# Fitting a nanobody to a Bacteroidota ATP-binding protein

How do you cover a greasy patch when charges crowd its edges? On this Bacteroidota ATP-binding protein, helices present leucines and isoleucines beside acidic and basic side chains. A binder has to bury the former while accommodating the latter.

The target sequence is: MNYSYKIPCRKEKLRDIRGFVKEVLNKHSISEIDVSTLVLAIDEVCANLIIHGHGCNPKDSIELEIKVAGDLRVEFNIIDSVDMFDISAYKEPKIEDVVRKQRKGGIGLILVKRIMDDIQIIKESKKNICRLTKKVELR

The starting nanobody is: QVQLQESGGGLVQAGGSLRLSCAASGSTSNILVMGWYRQAPGKQRELVAVIVNRYTVYADSVKGRFTISRDNAKNTVYLQMDSLRPEDTAVYYCNAYPEGSLRDGYWGQGTQVTVSS

This is the structural model for those sequences.
Amino acid sequence: MNYSYKIPCRKEKLRDIRGFVKEVLNKHSISEIDVSTLVLAIDEVCANLIIHGHGCNPKDSIELEIKVAGDLRVEFNIIDSVDMFDISAYKEPKIEDVVRKQRKGGIGLILVKRIMDDIQIIKESKKNICRLTKKVELR
Amino acid sequence: QVQLQESGGGLVQAGGSLRLSCAASGSTSNILVMGWYRQAPGKQRELVAVIVNRYTVYADSVKGRFTISRDNAKNTVYLQMDSLRPEDTAVYYCNAYPEGSLRDGYWGQGTQVTVSS
């Protein structure tokens, strides 16, 4: 089952992303703990792309795809046409650097890396895909 | 609205221990993320520890000495601080985020921790 949602790069649209993720995961009877945790993780990645990647330029857009596999693996694909920060290579930074640079990544991306089972950056000639995967539990 | 109340700060000798508590009250059913930050005089506020469900993150400077834990029934987060050093002297702030994002969080008023040599 594949689901897709495209938004302009506006902070206000992050609420729509959170609603979309929640709606899809609830449709598949995924546990409330996994739903809340994944909503947080996906919101954080999208927020970093919109704010830090695109500078909140409303002429830019990002697309979120959700694939729910029969083995309870959920795959998120965040697609945009600019270079992405490489979350899969992200190292836990020194905490003082995170606090000083709180407007660029930080604790949220560390949490995303702790939450997700796998994170891949797939670069194509005209777009970048951040692929995040987690095996979930049913409620 | 959520209100956060820290307690457990004080004066302690180097090598000693303190346990901080932060109780959340109000509309607490949606609190997913809780954590501790600190600010020393003349320094920027820095993360100490954060907890979300079973996941924890610690600042490198406190790993192995500090432990964050949470009692969901009491909506209370704890910071056990062992082997305290003078450089741990700071105001410690509790913070919490409702479900969904890390951008619209709540902050406590802070509790002073002073570690004397």

Numbering runs sequentially along each chain, not by an antibody scheme. Every structure and binding effect here comes from a predictive model, not a measurement. Mutations are always in the nanobody, and each candidate is compared with the working design, the best so far.

## G100E

What happens when CDR3's G100, which only grazes the target's R18, V39, L40 and D43, becomes glutamate? Predicted binding is stronger, and this becomes the working design. E100 forms a salt bridge with the target's K22 and rests against S36 and V39, so both its charge and its length probably help.

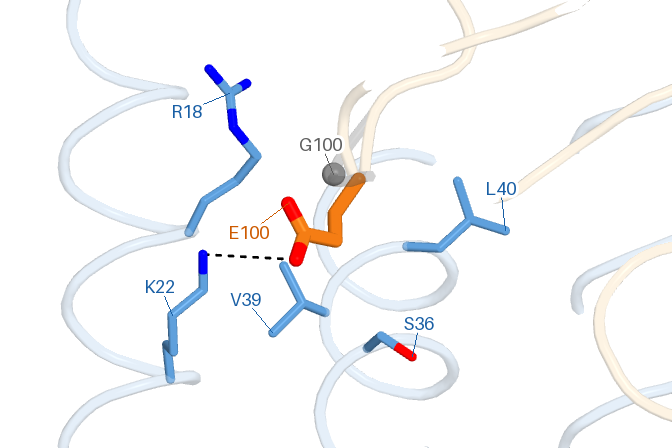
G100E near target R18, K22, S36, V39 and L40, with the old side chain gray, the new one orange and the target's residues blue. Dashes in these pictures mark polar contacts in a single prediction; some don't hold up in repeat predictions, and the text doesn't count them.

## E100D

Can aspartate stand in for E100, with its contacts to the target's K22, S36 and V39? The candidate is a poorer predicted binder, so E100 stays. The pose shifts and D100 finds no steady partner. One carbon shorter, it likely cannot reach the lysine.

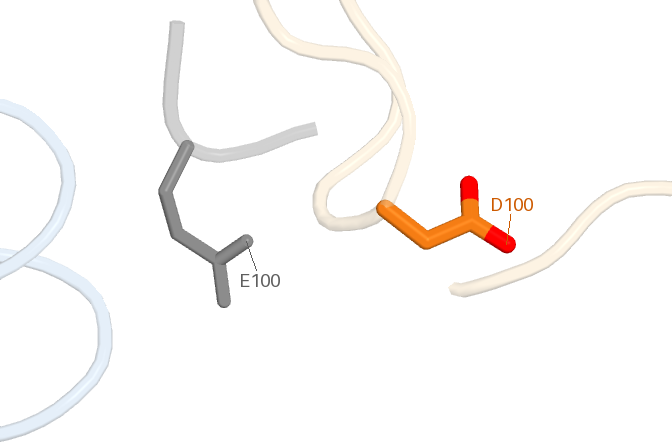
E100D, with the old binder laid onto the new pose and no target residue close enough to draw.

## V57N/S101W/R103L

CDR2's V57 lies against the target's I110, L111 and R114. In CDR3, S101 skims target R18, L40 and D43, while R103 sits near R18 and forms a salt bridge with D43. How does replacing all three fare?

Predicted binding weakens, and the mutations are dropped. In a shifted pose, N57 hydrogen-bonds to target R114 but leaves I110, while W101 and L103 meet target K11. Losing the D43 bridge may matter, though no single mutation can be blamed.

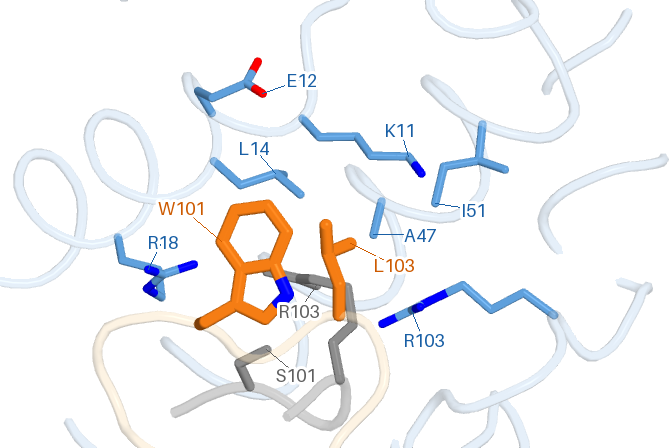
R103L and S101W with the target's K11, L14, R18, A47 and its own R103.

## E100I/L102R/R103Y

Nanobody E100 and R103 pair with target K22 and D43, and L102 nestles against target L40, E44 and I107. What if CDR3's charges are rearranged?

This is a far poorer predicted binder, and it is set aside. The pose moves: R102 pairs with target E44, I100 meets R18 and Y103 meets I51. The new salt bridge apparently cannot repay the loss of the old ones and the leucine's packing.

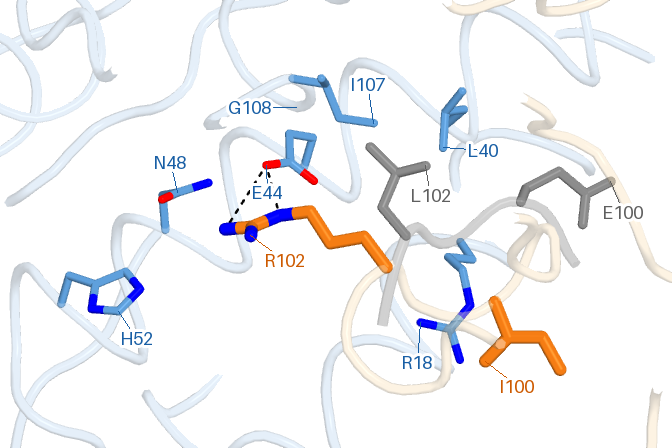
L102R and E100I among target R18, L40, E44 and I107.

## L32I/Y55H/L102K

CDR1's L32 touches target S36 and L40. CDR2's Y55 lies against target T37, R114 and I115 and hydrogen-bonds to K134, while L102 covers L40, E44 and I107. What comes of changing them together?

Predicted binding is much weaker, so the working design stands. The model cannot place this nanobody reliably. Making two packing residues more polar is a plausible cause, but their effects cannot be separated.

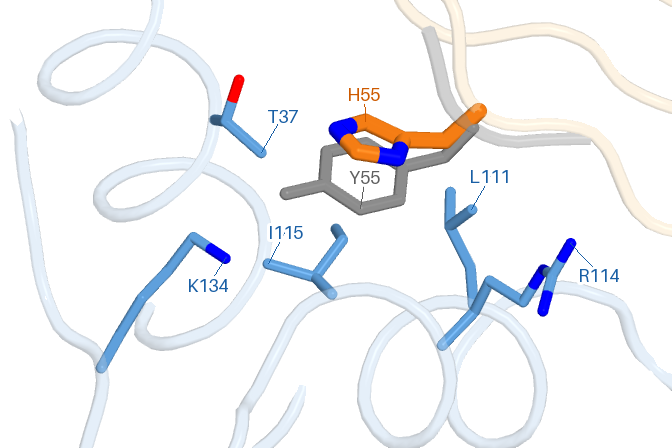
Y55H laid onto the earlier design's pose, near target T37, R114, I115 and K134.

## E99D

Does it matter if CDR3's E99, which just brushes target R18, is shortened? Predicted binding is about the same, and E99 stays. D99 holds no steady contact, and there was probably little to lose.

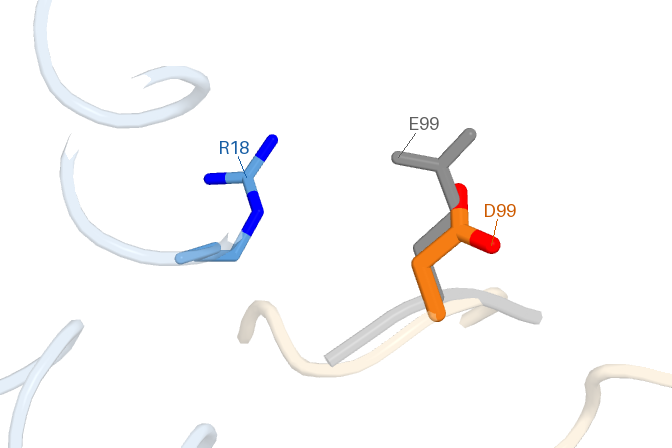
E99D beside target R18.

## L32G/N53H/E100G

Nanobody L32 rests on target S36 and L40, CDR2's N53 touches I33 and hydrogen-bonds to T37, and E100 pairs with K22. What follows from two glycines and a histidine?

The result is a better predicted binder and the new working design. H53 lies against target I33 and T37 and hydrogen-bonds to S36, as does nanobody E99. G32 has no steady contact, and the K22 bridge is gone. A better fit around S36 may outweigh those losses, but the credit belongs to the set.

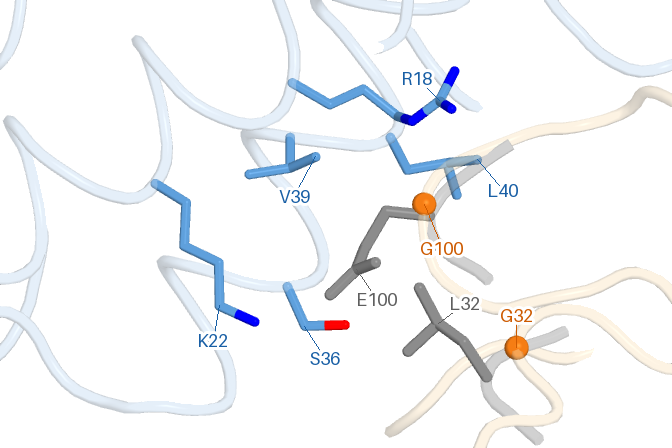
E100G and L32G near target R18, K22, S36, V39 and L40.

## Y55W

Nanobody Y55 packs against target T37, R114 and I115 and hydrogen-bonds to K134. How does a larger ring do? Predicted binding is weaker, and tyrosine stays. W55 keeps the packing, adds I33 and bonds to R114's backbone, but loses the K134 bond. That suggests tyrosine's hydroxyl is worth more than extra surface.

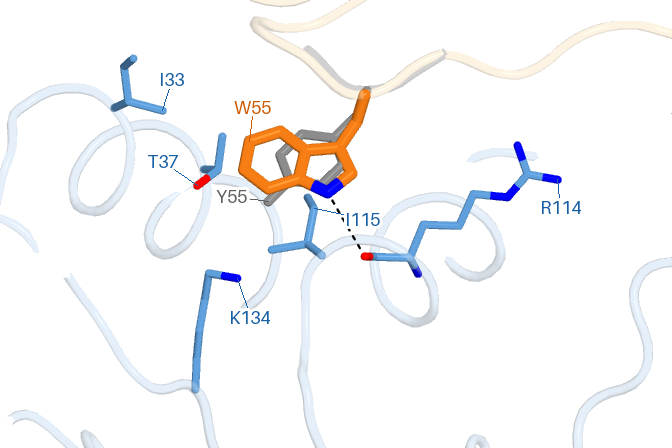
Y55W among target I33, T37, R114, I115 and K134.

## V50I

CDR2's V50 sits against target I107 and L111. What does an extra carbon do? Predicted binding hardly changes, so V50 remains. I50 keeps I107 but not L111, and the added bulk seems to buy nothing.

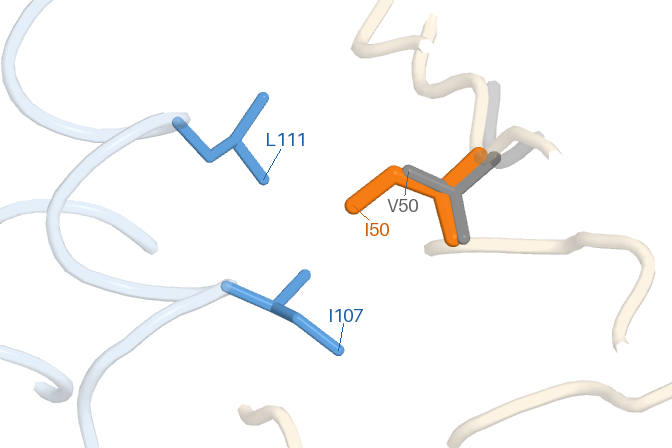
V50I beside target I107 and L111.

## S101R

Nanobody S101 makes only glancing contact with target R18, L40 and D43. What about arginine? Predicted binding strengthens, and R101 joins the working design.

The contacts do not explain why, since R101 sits near the like-charged target R18. Nanobody T56 regains a backbone hydrogen bond with target R114, but that also happens with Y55W and V50I, without a gain.

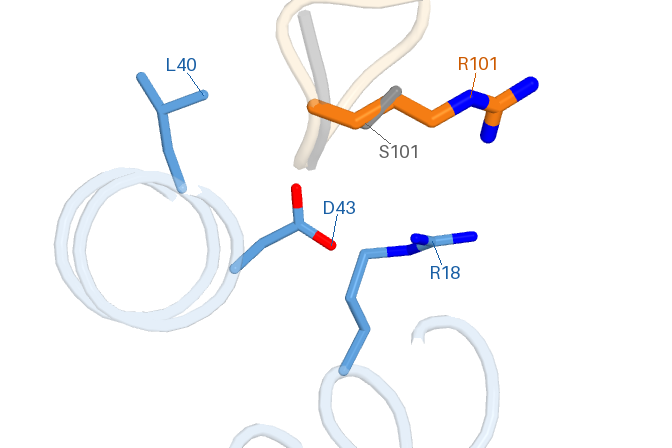
S101R near target R18, L40 and D43.

## Y55G/G100S/R103K

Nanobody Y55 spans target T37, R114, I115 and K134, G100 lies loosely by V39 and L40, and R103 pairs with D43. What is the effect of swapping all three?

The candidate is a much poorer predicted binder and goes no further. No dependable pose emerges. Removing the tyrosine ring is a natural suspect, though the other mutations may contribute.

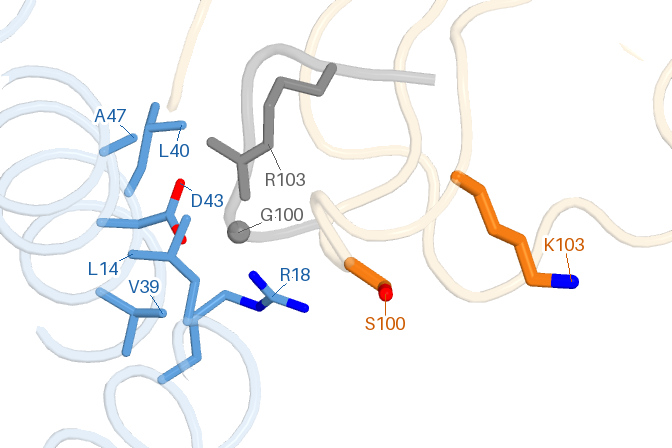
R103K and G100S laid onto the earlier design's pose, near target R18, V39, L40 and D43.

## Y55R

Can arginine take over Y55's packing against target T37, R114 and I115 and its bond to K134? Predicted binding is far weaker, so Y55 is kept. R55 forms a salt bridge with target D34 but leaves R114 and I115 and sits close to positive K134. Lost packing and repulsion probably outweigh the new pairing.

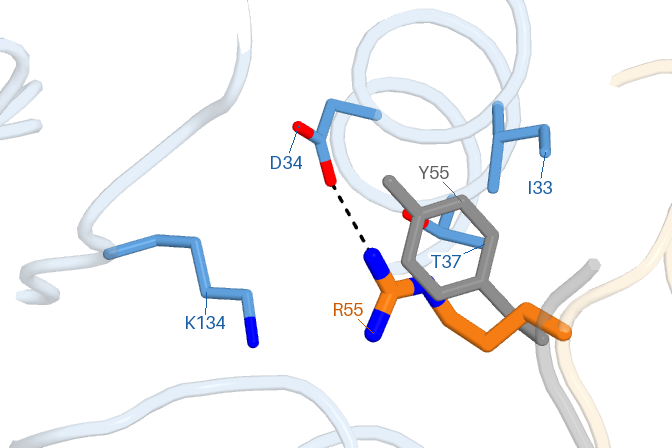
Y55R with target I33, D34, T37 and K134, the old binder laid onto the new pose.

## G100D

Nanobody G100 again only skims target R18, V39, L40 and D43. How does aspartate fare in this background? It gives a far poorer predicted binder and is discarded. D100 makes only faint contacts, and nanobody V52 loses touch with target L40. An unpaired charge may be costly here, though the contacts hardly explain so large a drop.

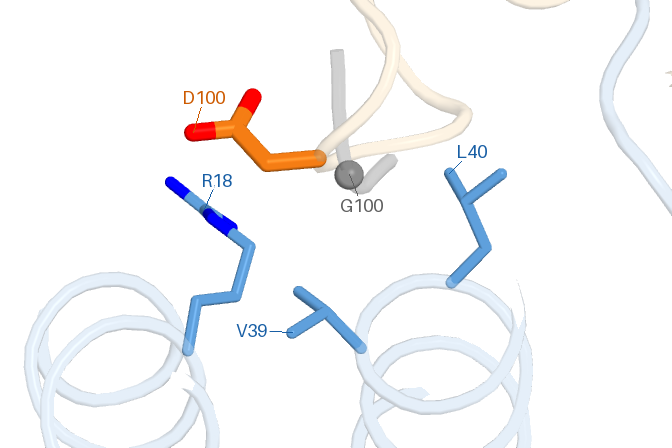
G100D near target R18, V39 and L40.

## G100R

What if that same loosely touching glycine takes a long, positive side chain? Predicted binding is much weaker, and G100 stays. R100 reaches target S36 and V39, as glutamate does, but meets K22 with a like charge. Repulsion is a likely cause, and nanobody H53 also loses its bond to S36.

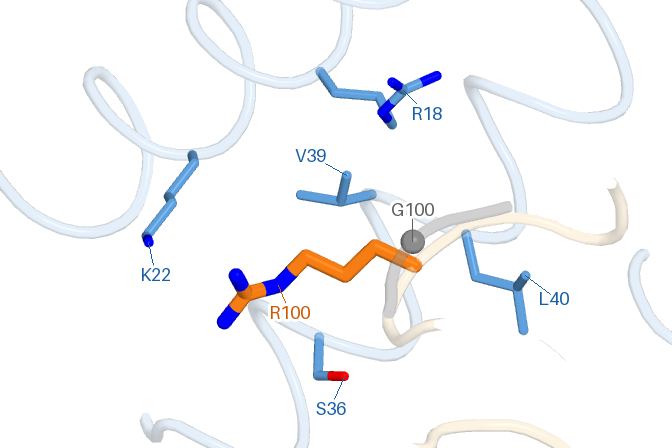
G100R among target R18, K22, S36, V39 and L40.

## V57I

Nanobody V57 now rests on target I110 and L111. Does isoleucine make a difference? Predicted binding is essentially unchanged, and valine is retained. I57 keeps both contacts and reaches target I95, suggesting that the extra carbon fits but adds little.

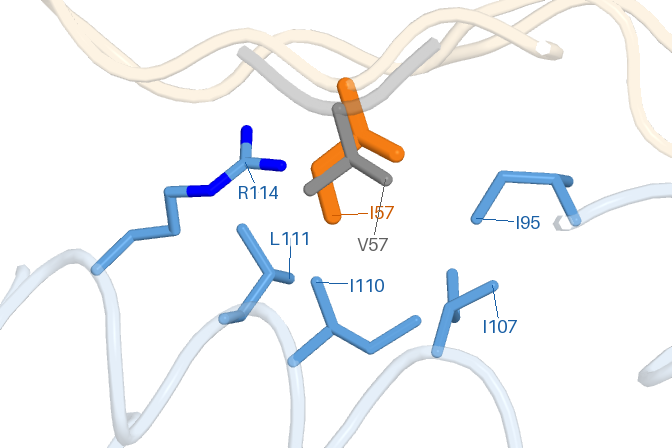
V57I near target I95, I110 and L111.

## What this target wants

The best design carries L32G/N53H/S101R, with position 100 back at glycine. It is a far better predicted binder than the start, with a confidently modelled interface.

Its sequence is: QVQLQESGGGLVQAGGSLRLSCAASGSTSNIGVMGWYRQAPGKQRELVAVIVHRYTVYADSVKGRFTISRDNAKNTVYLQMDSLRPEDTAVYYCNAYPEGRLRDGYWGQGTQVTVSS

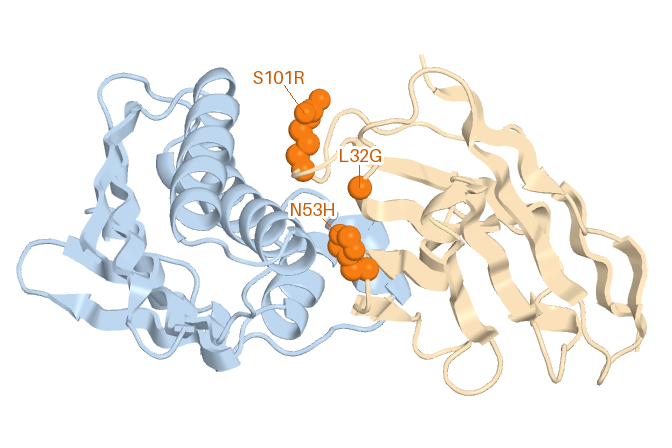
The final complex, with the target pale blue, the nanobody pale orange and side chains that differ from the start as orange spheres.

The predictions favor a hydrophobic center. Nanobody V33, V52 and L102 cover target L40, while L47, V50, V57 and A59 meet the patch of I95, I107, I110 and L111. Valine and isoleucine serve about equally at 50 and 57.

At the rim, they favor tyrosine at 55, whose ring packs while its hydroxyl reaches target K134. H53, accompanied by G32, fits against target I33, S36 and T37. R103 pairs with target D43, and every candidate replacing it or L102 is a poorer predicted binder, though always alongside other mutations. Arginine is also preferred at 101, for unclear reasons.

Position 100 suits glycine or, in the starting background, a glutamate long enough to reach target K22. The predictions argue against aspartate or arginine there, against tryptophan or arginine at 55, and against trading hydrophobic packing for a new salt bridge.